# Editing a minibinder against an archaeal PIN domain-containing protein

Target sequence: MGMVMSSQAYIIDPTVLLLYFIGNEDAKTVVENIIEEHAYGYILEPMLVELFQKMVEYFGYTVASSRLEAIKNSNIRLINVDFELIRDAGRIKASNPSMPMVYAYMIALAKKFNATIVTADTRFRVSNINIKIEYINIE

Starting binder sequence: MTRKEIKKILLKVYLGGMTRNISEVMEKTYKKFEELGKDTPENRKMAREVAREVLGEEEFKDFD

Predicted structure:
């Protein structure tokens, strides 16, 4: 039986990219490992709406658009919502009705890619689902 | 330097900072080339080409 070598995989809450550009060291480690191809990184594409909104507020539309283009052209993989993902997230939410829809999508992706969710949102907690969550310390 | 190596540097400089100015991004990128001993006219030209592709043409309207 041969040895299997595998890289770390992340489902990235896009607010981690906000923390990266303002200099958070934990966010820097995660994002730069992905840029350097030492880890895989995935983002649920619709979640970029909130990131873009924050970038427009901070940089204005032109620079925010360029930063979004840079993310699109990086090796971070942007995942579209399809019916398979809708079904998987829907099953999770049916079993956890008060869960925000976006959390259910991220959990479904984490299971699909055998990945760790990385987020700064400490409200993102699940006790009855077997997934890994890595919390970025904002202080 | 390869296009891929230059792209990684550009992405780290741009996404890892608060710069609003493409000239500043390019200056920081060239400084990284200098630190690596690879600051050549050829690498600078490739960096400008990669930046247009990665960052979008609107940022480069009168650049170059």
């Amino acid at each position: 039986m041969g040895m299997v070598m595998s890289s770390q995989a992340y489902i990235i809450d896009p607010t981690v990219l906000l923390l990266y550009f303002i200099g958070n060291e934990d966010a820097k480690t995660v994002v730069e490992n992905i840029i350097e191809e030492h880890a895989y990184g995935y983002i649920l594409e619709p979640m970029l709406v909130e990131l873009f909104q924050k970038m427009v507020e901070y940089f204005g539309y032109t620079v925010a658009s360029s930063r979004l283009e840079a993310i699109k052209n990086s090796n971070i993989r942007l995942i579209n919502v399809d019916f398979e993902l809708i079904r998987d997230a829907g099953r999770i939410k049916a079993s956890n009705p008060s869960m925000p829809m976006v959390y259910a999508y991220m959990i479904a992706l984490a299971k699909k890619f055998n990945a760790t969710i990385v987020t700064a949102d400490t409200r993102f907690r699940v006790s009855n689902i077997n997934i890994k969550i890595e919390y970025i310390n904002i202080e | 330097m390869t296009r891929k190596e230059i792209k990684k540097i550009l992405l780290k400089v741009y996404l890892g900072g608060m710069t609003r100015n493409i000239s500043e991004v390019m200056e920081k990128t060239y400084k990284k080339f200098e630190e690596l001993g690879k600051d050549t006219p050829e690498n600078r030209k490739m960096a400008r080409e990669v930046a247009r592709e990665v960052l979008g043409e609107e940022e480069f309207k009168d650049f170059d």

Every structure and change in binding described here is a prediction, not a measurement.

## 1. Binder position 46

With glutamine in place of Met46, predicted binding goes down. Neither side chain, in the binder's third helix, makes steady contact with the target, so the contacts do not explain the drop. Methionine may help support the binder's own fold. The starting design remains the current lead.

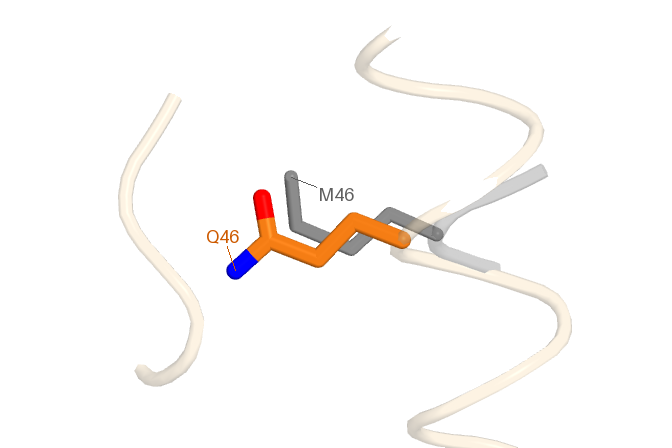
Glutamine in place of Met46, with the old side chain gray, the new one orange and no target residue (blue in other close-ups) near enough to draw. These views use one predicted model apiece and draw its polar contacts as dashes; the description keeps to bonds found in a majority of the models.

## 2. Binder position 53

Arginine in place of Glu53 is worth a look, because it improves predicted binding. Both residues hydrogen-bond to the target's Asn73 through the backbone of the third helix, so no new contact accounts for the gain. Shedding a negative charge may be what helps. This mutant becomes the current lead.

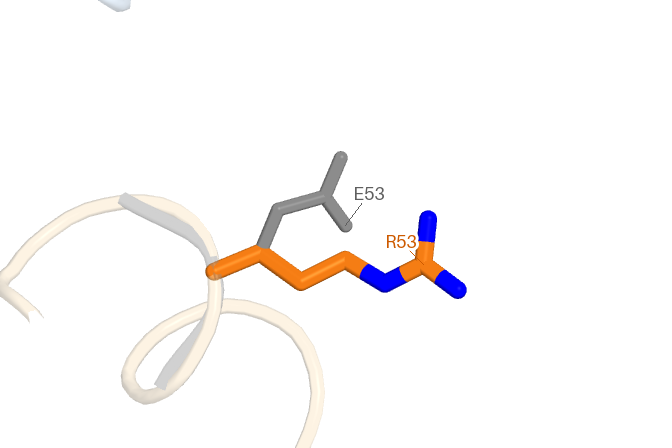
Arginine in place of Glu53, with no target residue near enough to draw.

## 3. Binder position 59

Predicted affinity for the mutant with methionine in place of Glu59 goes up. From the fourth helix, glutamate rests against the target's Thr62 and Ser66, whereas methionine lies against Val63 and Ser66. A nonpolar chain plausibly suits the valine better than a charged one. The backbone of the binder's Leu15 also gains a hydrogen bond to the target's Arg67. The edit is carried forward.

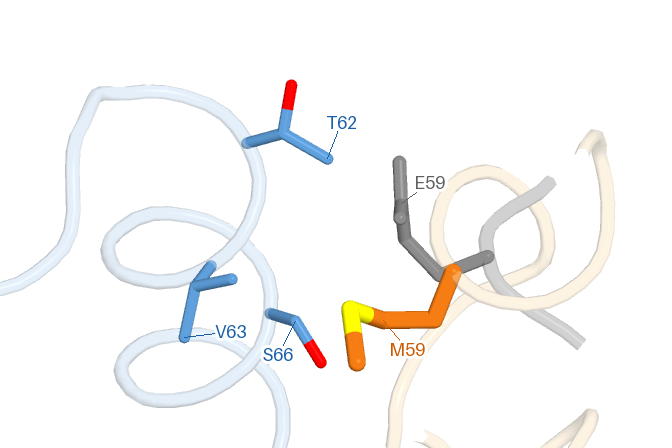
Methionine in place of Glu59, beside the target's Thr62, Val63 and Ser66.

## 4. Binder positions 15, 16 and 53

Methionine in place of Leu15, aspartate in place of Gly16 and glutamine in place of Arg53: predicted binding falls far below the current lead's. No reliable bound arrangement emerges. In the lead's first helix, Leu15 nestles against the target's Tyr20, Ala70 and Ile71, and Gly16 grazes its Tyr20 and Phe21. A charge beside those rings could be costly, but no edit can be blamed individually, and all are dropped.

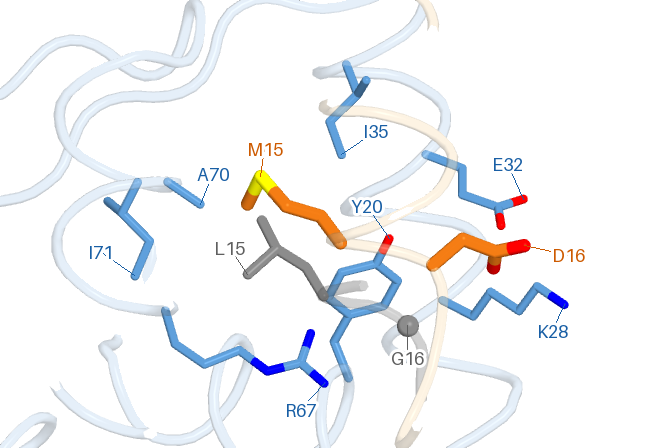
Methionine in place of Leu15 and aspartate in place of Gly16, with target residues including Tyr20, Ala70 and Ile71.

## 5. Binder position 54

Carrying proline in place of Val54, the binder is predicted to interact far more weakly than the current lead. The backbone-to-backbone hydrogen bond with the target's Ala70 survives, but the packing there and the bond to Asn73 go. The binder's Leu15 and Met59 also lose contact with the target's Ala70 and Val63, respectively. Proline probably distorts the third helix, and valine stays.

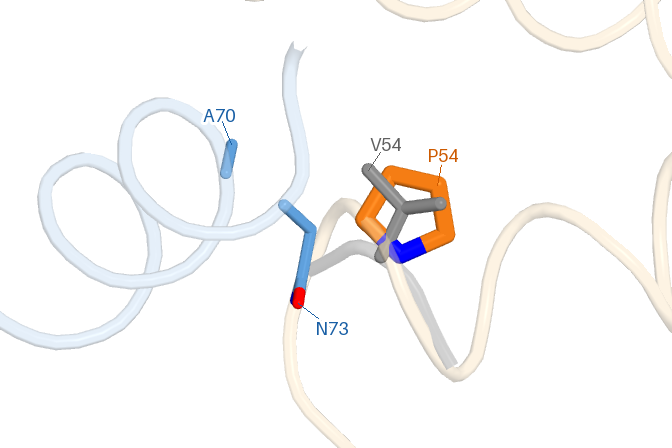
Proline in place of Val54, beside the target's Ala70 and Asn73.

## 6. Binder position 15

With tyrosine in place of Leu15, predicted binding drops sharply. The ring reaches the target's Phe21 and Ile35 and hydrogen-bonds to the backbone of Ala70 and Ile71, but gives up leucine's packing on Ile71 and backbone bond to Arg67. The binder's Leu11 and Met18 lose their hold on the target's Ala70 and Phe21, respectively. The ring seems too bulky, displacing neighbors as it makes contacts of its own. Leucine stays.

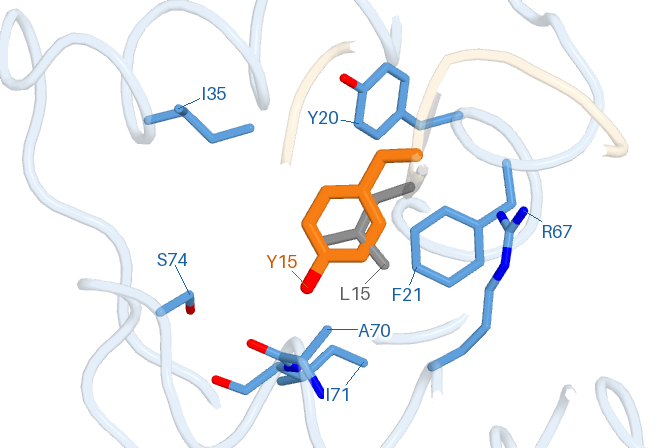
Tyrosine in place of Leu15, among target residues including Tyr20, Phe21, Ile35, Ala70 and Ile71.

## 7. Binder positions 15, 20 and 58

Combining phenylalanine in place of Leu15, methionine in place of Arg20 and aspartate in place of Glu58 is instructive, because it severely impairs predicted binding. Phenylalanine sits much as tyrosine does, losing the target's Ile71. In the binder's loop, Arg20 hydrogen-bonds to the backbone of the target's Tyr58 and leans on Tyr58 and Phe59, while methionine makes no lasting contact. Aspartate loses a faint touch on the target's Thr62. The effects cannot be separated, and the lead is unchanged.

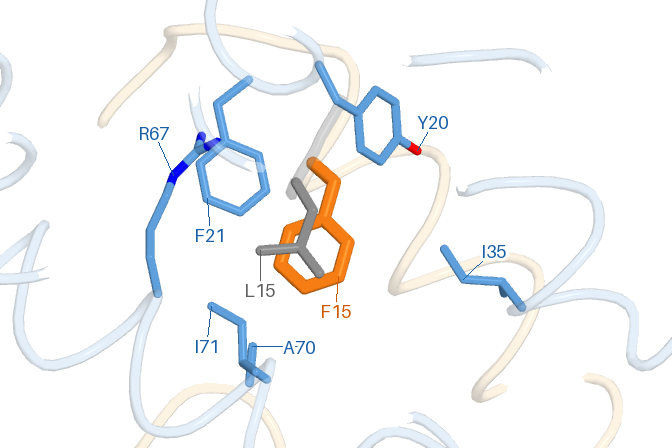
Phenylalanine in place of Leu15, among target residues including Tyr20, Phe21, Ile35 and Ala70.

## 8. Binder position 53

Predicted affinity for the mutant with asparagine in place of Arg53 stays about the same. The backbone bond to the target's Asn73 persists. Since a neutral residue does as well as arginine, the earlier gain probably comes from removing glutamate. The current lead keeps arginine.

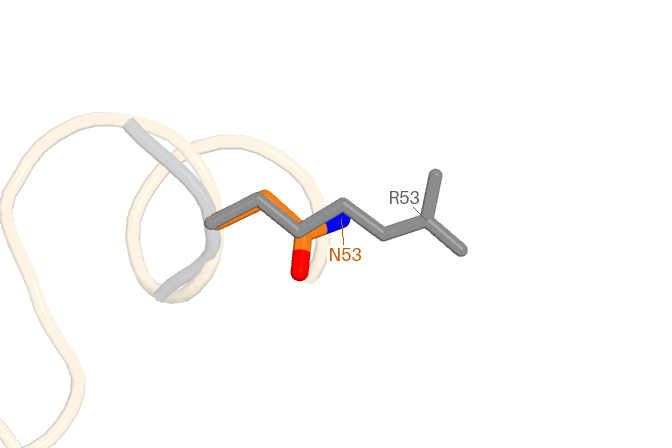
Asparagine in place of Arg53, with no target residue near enough to draw.

## 9. Binder position 16

Serine in place of Gly16: predicted binding is down against the current lead. Serine presses on the target's Tyr20, which glycine only brushes. Nearby binder residues pick up contacts, but Leu15 loses its bond to the target's Arg67, and both Leu15 and Val54 come off the target's Ala70. Even a small side chain appears to shift the binder's seating, so glycine stays.

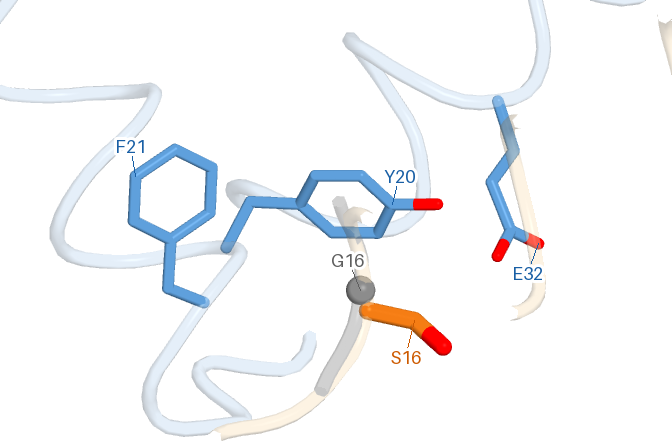
Serine in place of Gly16, near the target's Tyr20, Phe21 and Glu32.

## 10. Binder positions 18, 19 and 21

Carrying glutamine in place of Met18, methionine in place of Thr19 and threonine in place of Asn21, the binder is predicted to interact more strongly than the current lead. In this loop, glutamine keeps methionine's packing against the target's Phe21 and Tyr58, and adds hydrogen bonds to the Phe21 backbone and to Tyr58. Position 19 remains marginal to the interface, and position 21 stays clear of it. The binder's Lys12 gains a backbone bond to the target's Tyr20.

Glutamine's amide offers a plausible explanation, though its effect is not isolated. All three edits enter the current lead.

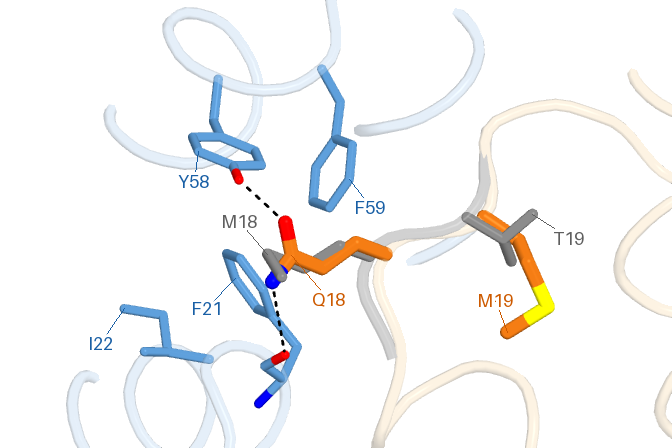
Glutamine in place of Met18 and methionine in place of Thr19, near the target's Phe21, Ile22, Tyr58 and Phe59.

## 11. Binder position 20

With glutamate in place of Arg20, predicted binding falls steeply. Arginine hydrogen-bonds to the backbone of the target's Tyr58 and Phe59 and lies against Phe59, while glutamate holds no steady contact. The binder's Leu15 also slips off the target's Ala70 and Ile71. Backbone carbonyls need a hydrogen-bond donor, which likely explains why a carboxylate cannot substitute. Arginine stays.

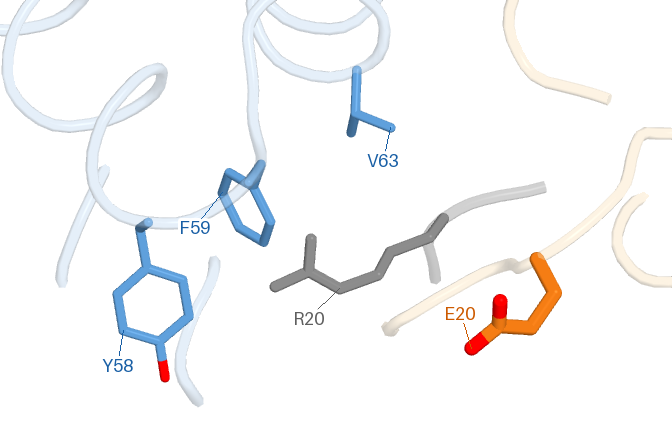
Glutamate in place of Arg20, near the target's Tyr58, Phe59 and Val63.

## 12. Binder position 4

Arginine in place of Lys4 is worth a look, because it leaves predicted binding essentially unmoved. Either residue forms a salt bridge from the first helix to the target's Glu37, suggesting that the charge matters more than the shape. The current lead keeps lysine.

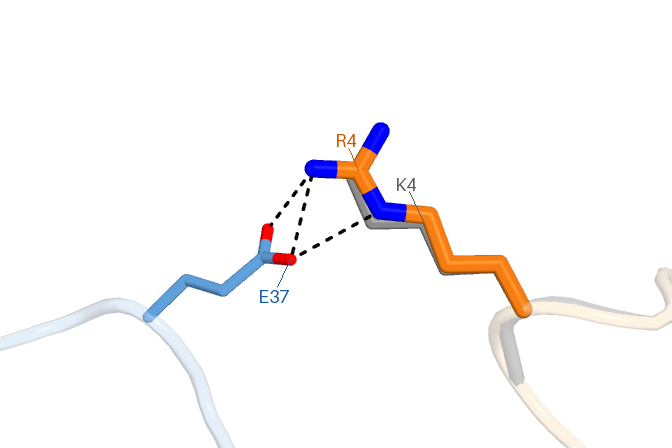
Arginine in place of Lys4, beside the target's Glu37.

## 13. Binder positions 8, 18 and 20

Predicted affinity for the mutant with glutamine in place of Lys8, methionine in place of Gln18 and glutamate in place of Arg20 goes far down. In the first helix, Gln8 bonds to the backbone of the target's Ile35 but forfeits lysine's salt bridge to Glu37. Met18 touches the target's Phe21 and Ile22 without hydrogen bonding, and Glu20 merely rests on its Phe59. Glutamate is very costly by itself, so the other edits cannot be judged. None is kept.

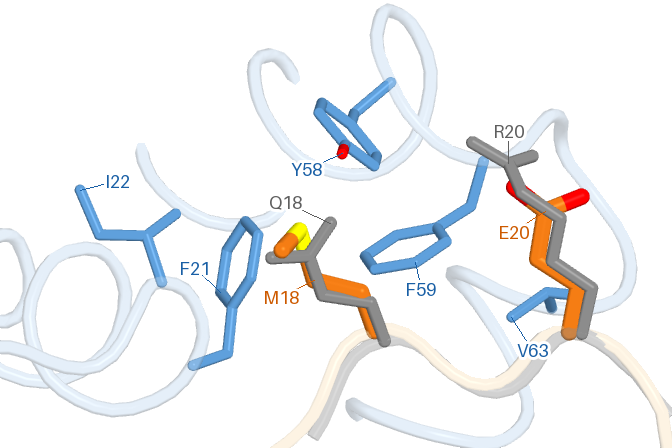
Methionine in place of Gln18 and glutamate in place of Arg20, near target residues including Phe21, Ile22, Tyr58 and Phe59.

## 14. Binder positions 17, 19 and 20

Valine in place of Gly17, phenylalanine in place of Met19 and tyrosine in place of Arg20: predicted binding is far below the current lead's. The mutant cannot be placed on the target with confidence. Valine might strain the loop where Gly17 bonds through its backbone to the target's Arg67, and tyrosine lacks arginine's donor-rich tip. The cause remains unresolved, and the lead stands.

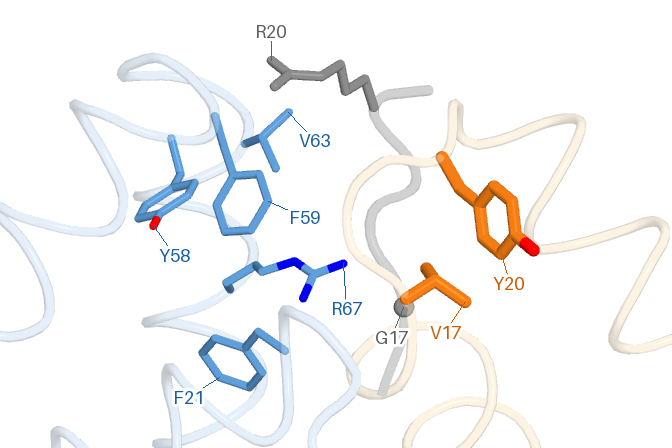
Tyrosine in place of Arg20 and valine in place of Gly17, with target residues including Tyr58, Phe59 and Arg67.

## 15. Binder positions 4, 20 and 55

Carrying methionine in place of Lys4, tyrosine in place of Arg20 and asparagine in place of Leu55, the binder is predicted to interact far more weakly than the current lead. Its placement is too uncertain to assign contacts. The edits remove the charge facing the target's Glu37, replace the loop's arginine and alter a residue whose backbone bonds to the target's Ser66. Any could contribute, and all are discarded.

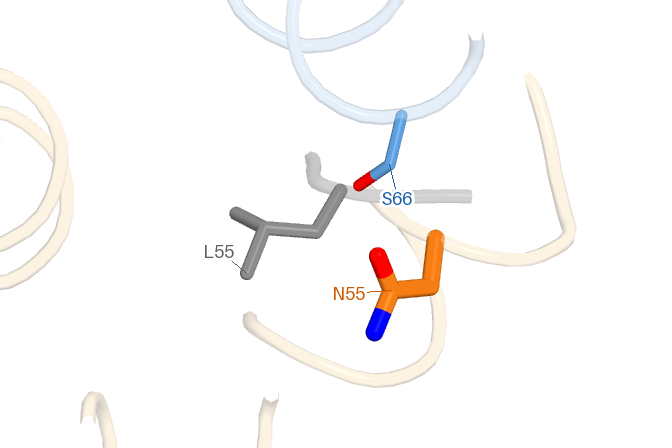
Asparagine in place of Leu55 near the target's Ser66, with the mutant laid onto the earlier design's pose.

## 16. Binder position 11

With glutamine in place of Leu11, predicted binding drops heavily. Leucine reaches from the first helix to the target's Ile35, Ala70 and Ser74. Glutamine keeps only Ser74 and bonds to the backbone of Asn73, while the binder's Gln18 loses its bond to the target's Phe21. The new hydrogen bond apparently cannot repay the lost hydrophobic packing. Leucine stays.

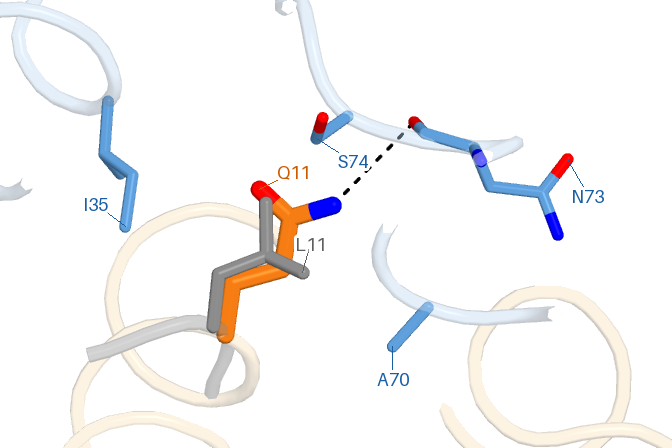
Glutamine in place of Leu11, among the target's Ile35, Ala70, Asn73 and Ser74.

## 17. Binder position 54

Isoleucine in place of Val54 merits a look, because it hardly moves predicted binding. The backbone bonds to the target's Ala70 and Asn73 remain, while side-chain packing shifts from Ala70 to Asn73. Alongside the proline result, this suggests that backbone geometry matters more here than exact packing. The current lead keeps valine.

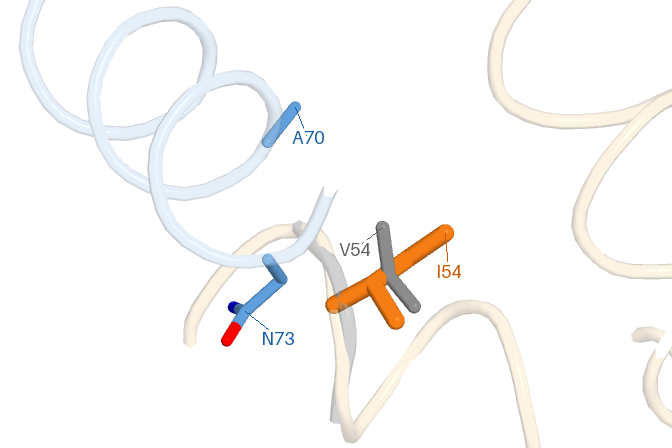
Isoleucine in place of Val54, beside the target's Ala70 and Asn73.

## 18. Binder positions 11, 16 and 29

Predicted affinity for the mutant with glutamine in place of Leu11, serine in place of Gly16 and leucine in place of Thr29 goes far down. No dependable model of the complex results. The first two edits each hurt alone and probably suffice to explain this. Thr29, in the second helix, lies outside the interface, and its edit cannot be assessed. The lead is unchanged.

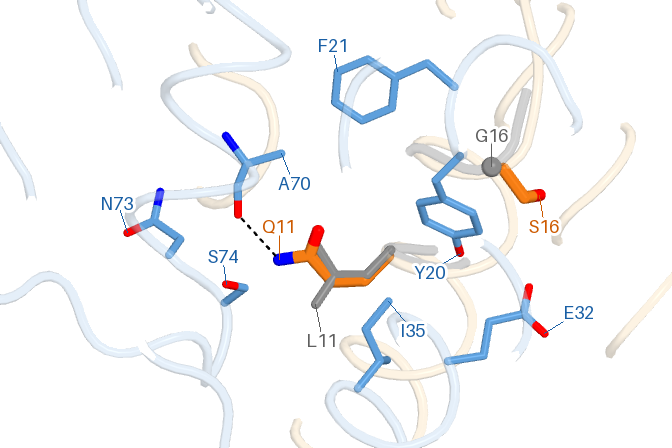
Glutamine in place of Leu11 and serine in place of Gly16, with target residues including Tyr20, Phe21, Ile35 and Ala70.

## 19. Binder position 55

Histidine in place of Leu55: predicted binding is far down against the current lead. The backbone bond to the target's Ser66 is intact, so the contacts leave the loss unexplained. Leucine may help seat the third helix against the rest of the binder, and it is retained.

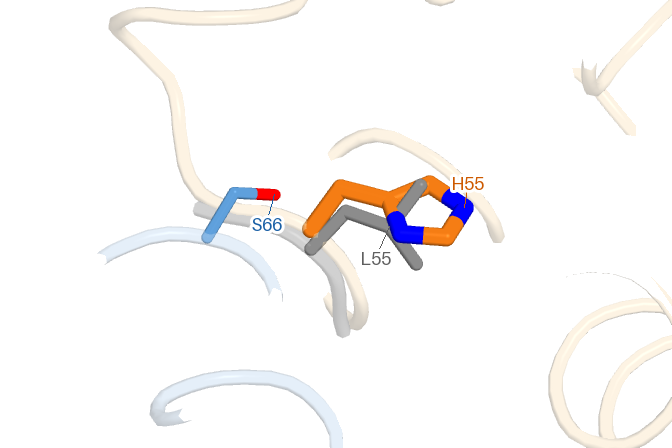
Histidine in place of Leu55, beside the target's Ser66.

## What this target wants from a binder

The best design is mutant 10, which carries Gln18, Met19, Thr21, Arg53 and Met59. It has a confidently modelled interface and is predicted to bind far better than the starting design.

Final binder sequence: MTRKEIKKILLKVYLGGQMRTISEVMEKTYKKFEELGKDTPENRKMAREVARRVLGEEMFKDFD

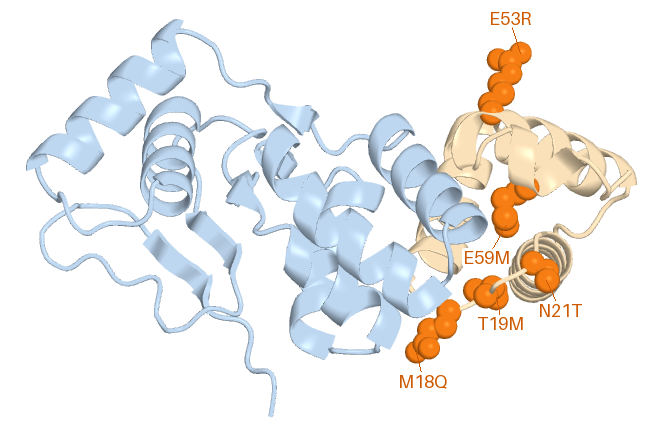
The final complex, with the target pale blue, the binder pale orange and side chains that differ from the start as orange spheres.

The predictions favor leucine at binder positions 11 and 15, covering the target's hydrophobic patch of Tyr20, Ile35, Ala70 and Ile71, with glycine at 16 leaving room. They disfavor glutamine at 11, a bulky ring at 15 and even serine at 16. Along the same helix, the binder's Lys4, Lys8 and Lys12 pair with the target's Glu36 and Glu37, and arginine serves equally at 4. The binder's Tyr14, never edited, contacts the target's Ser66, Arg67 and Ala70.

In the loop, the predictions favor hydrogen-bond donors facing the target's Phe21, Tyr58 and Phe59: arginine at binder position 20, where every mutant with a replacement fares far worse, and glutamine at 18, whose benefit is seen only together with Met19 and Thr21.

Further along the binder, they favor arginine or asparagine over glutamate at 53, valine or isoleucine over proline at 54, and methionine over glutamate at 59, facing the target's Val63. They also favor keeping Met46 and Leu55, even though neither side chain makes steady contact with the target.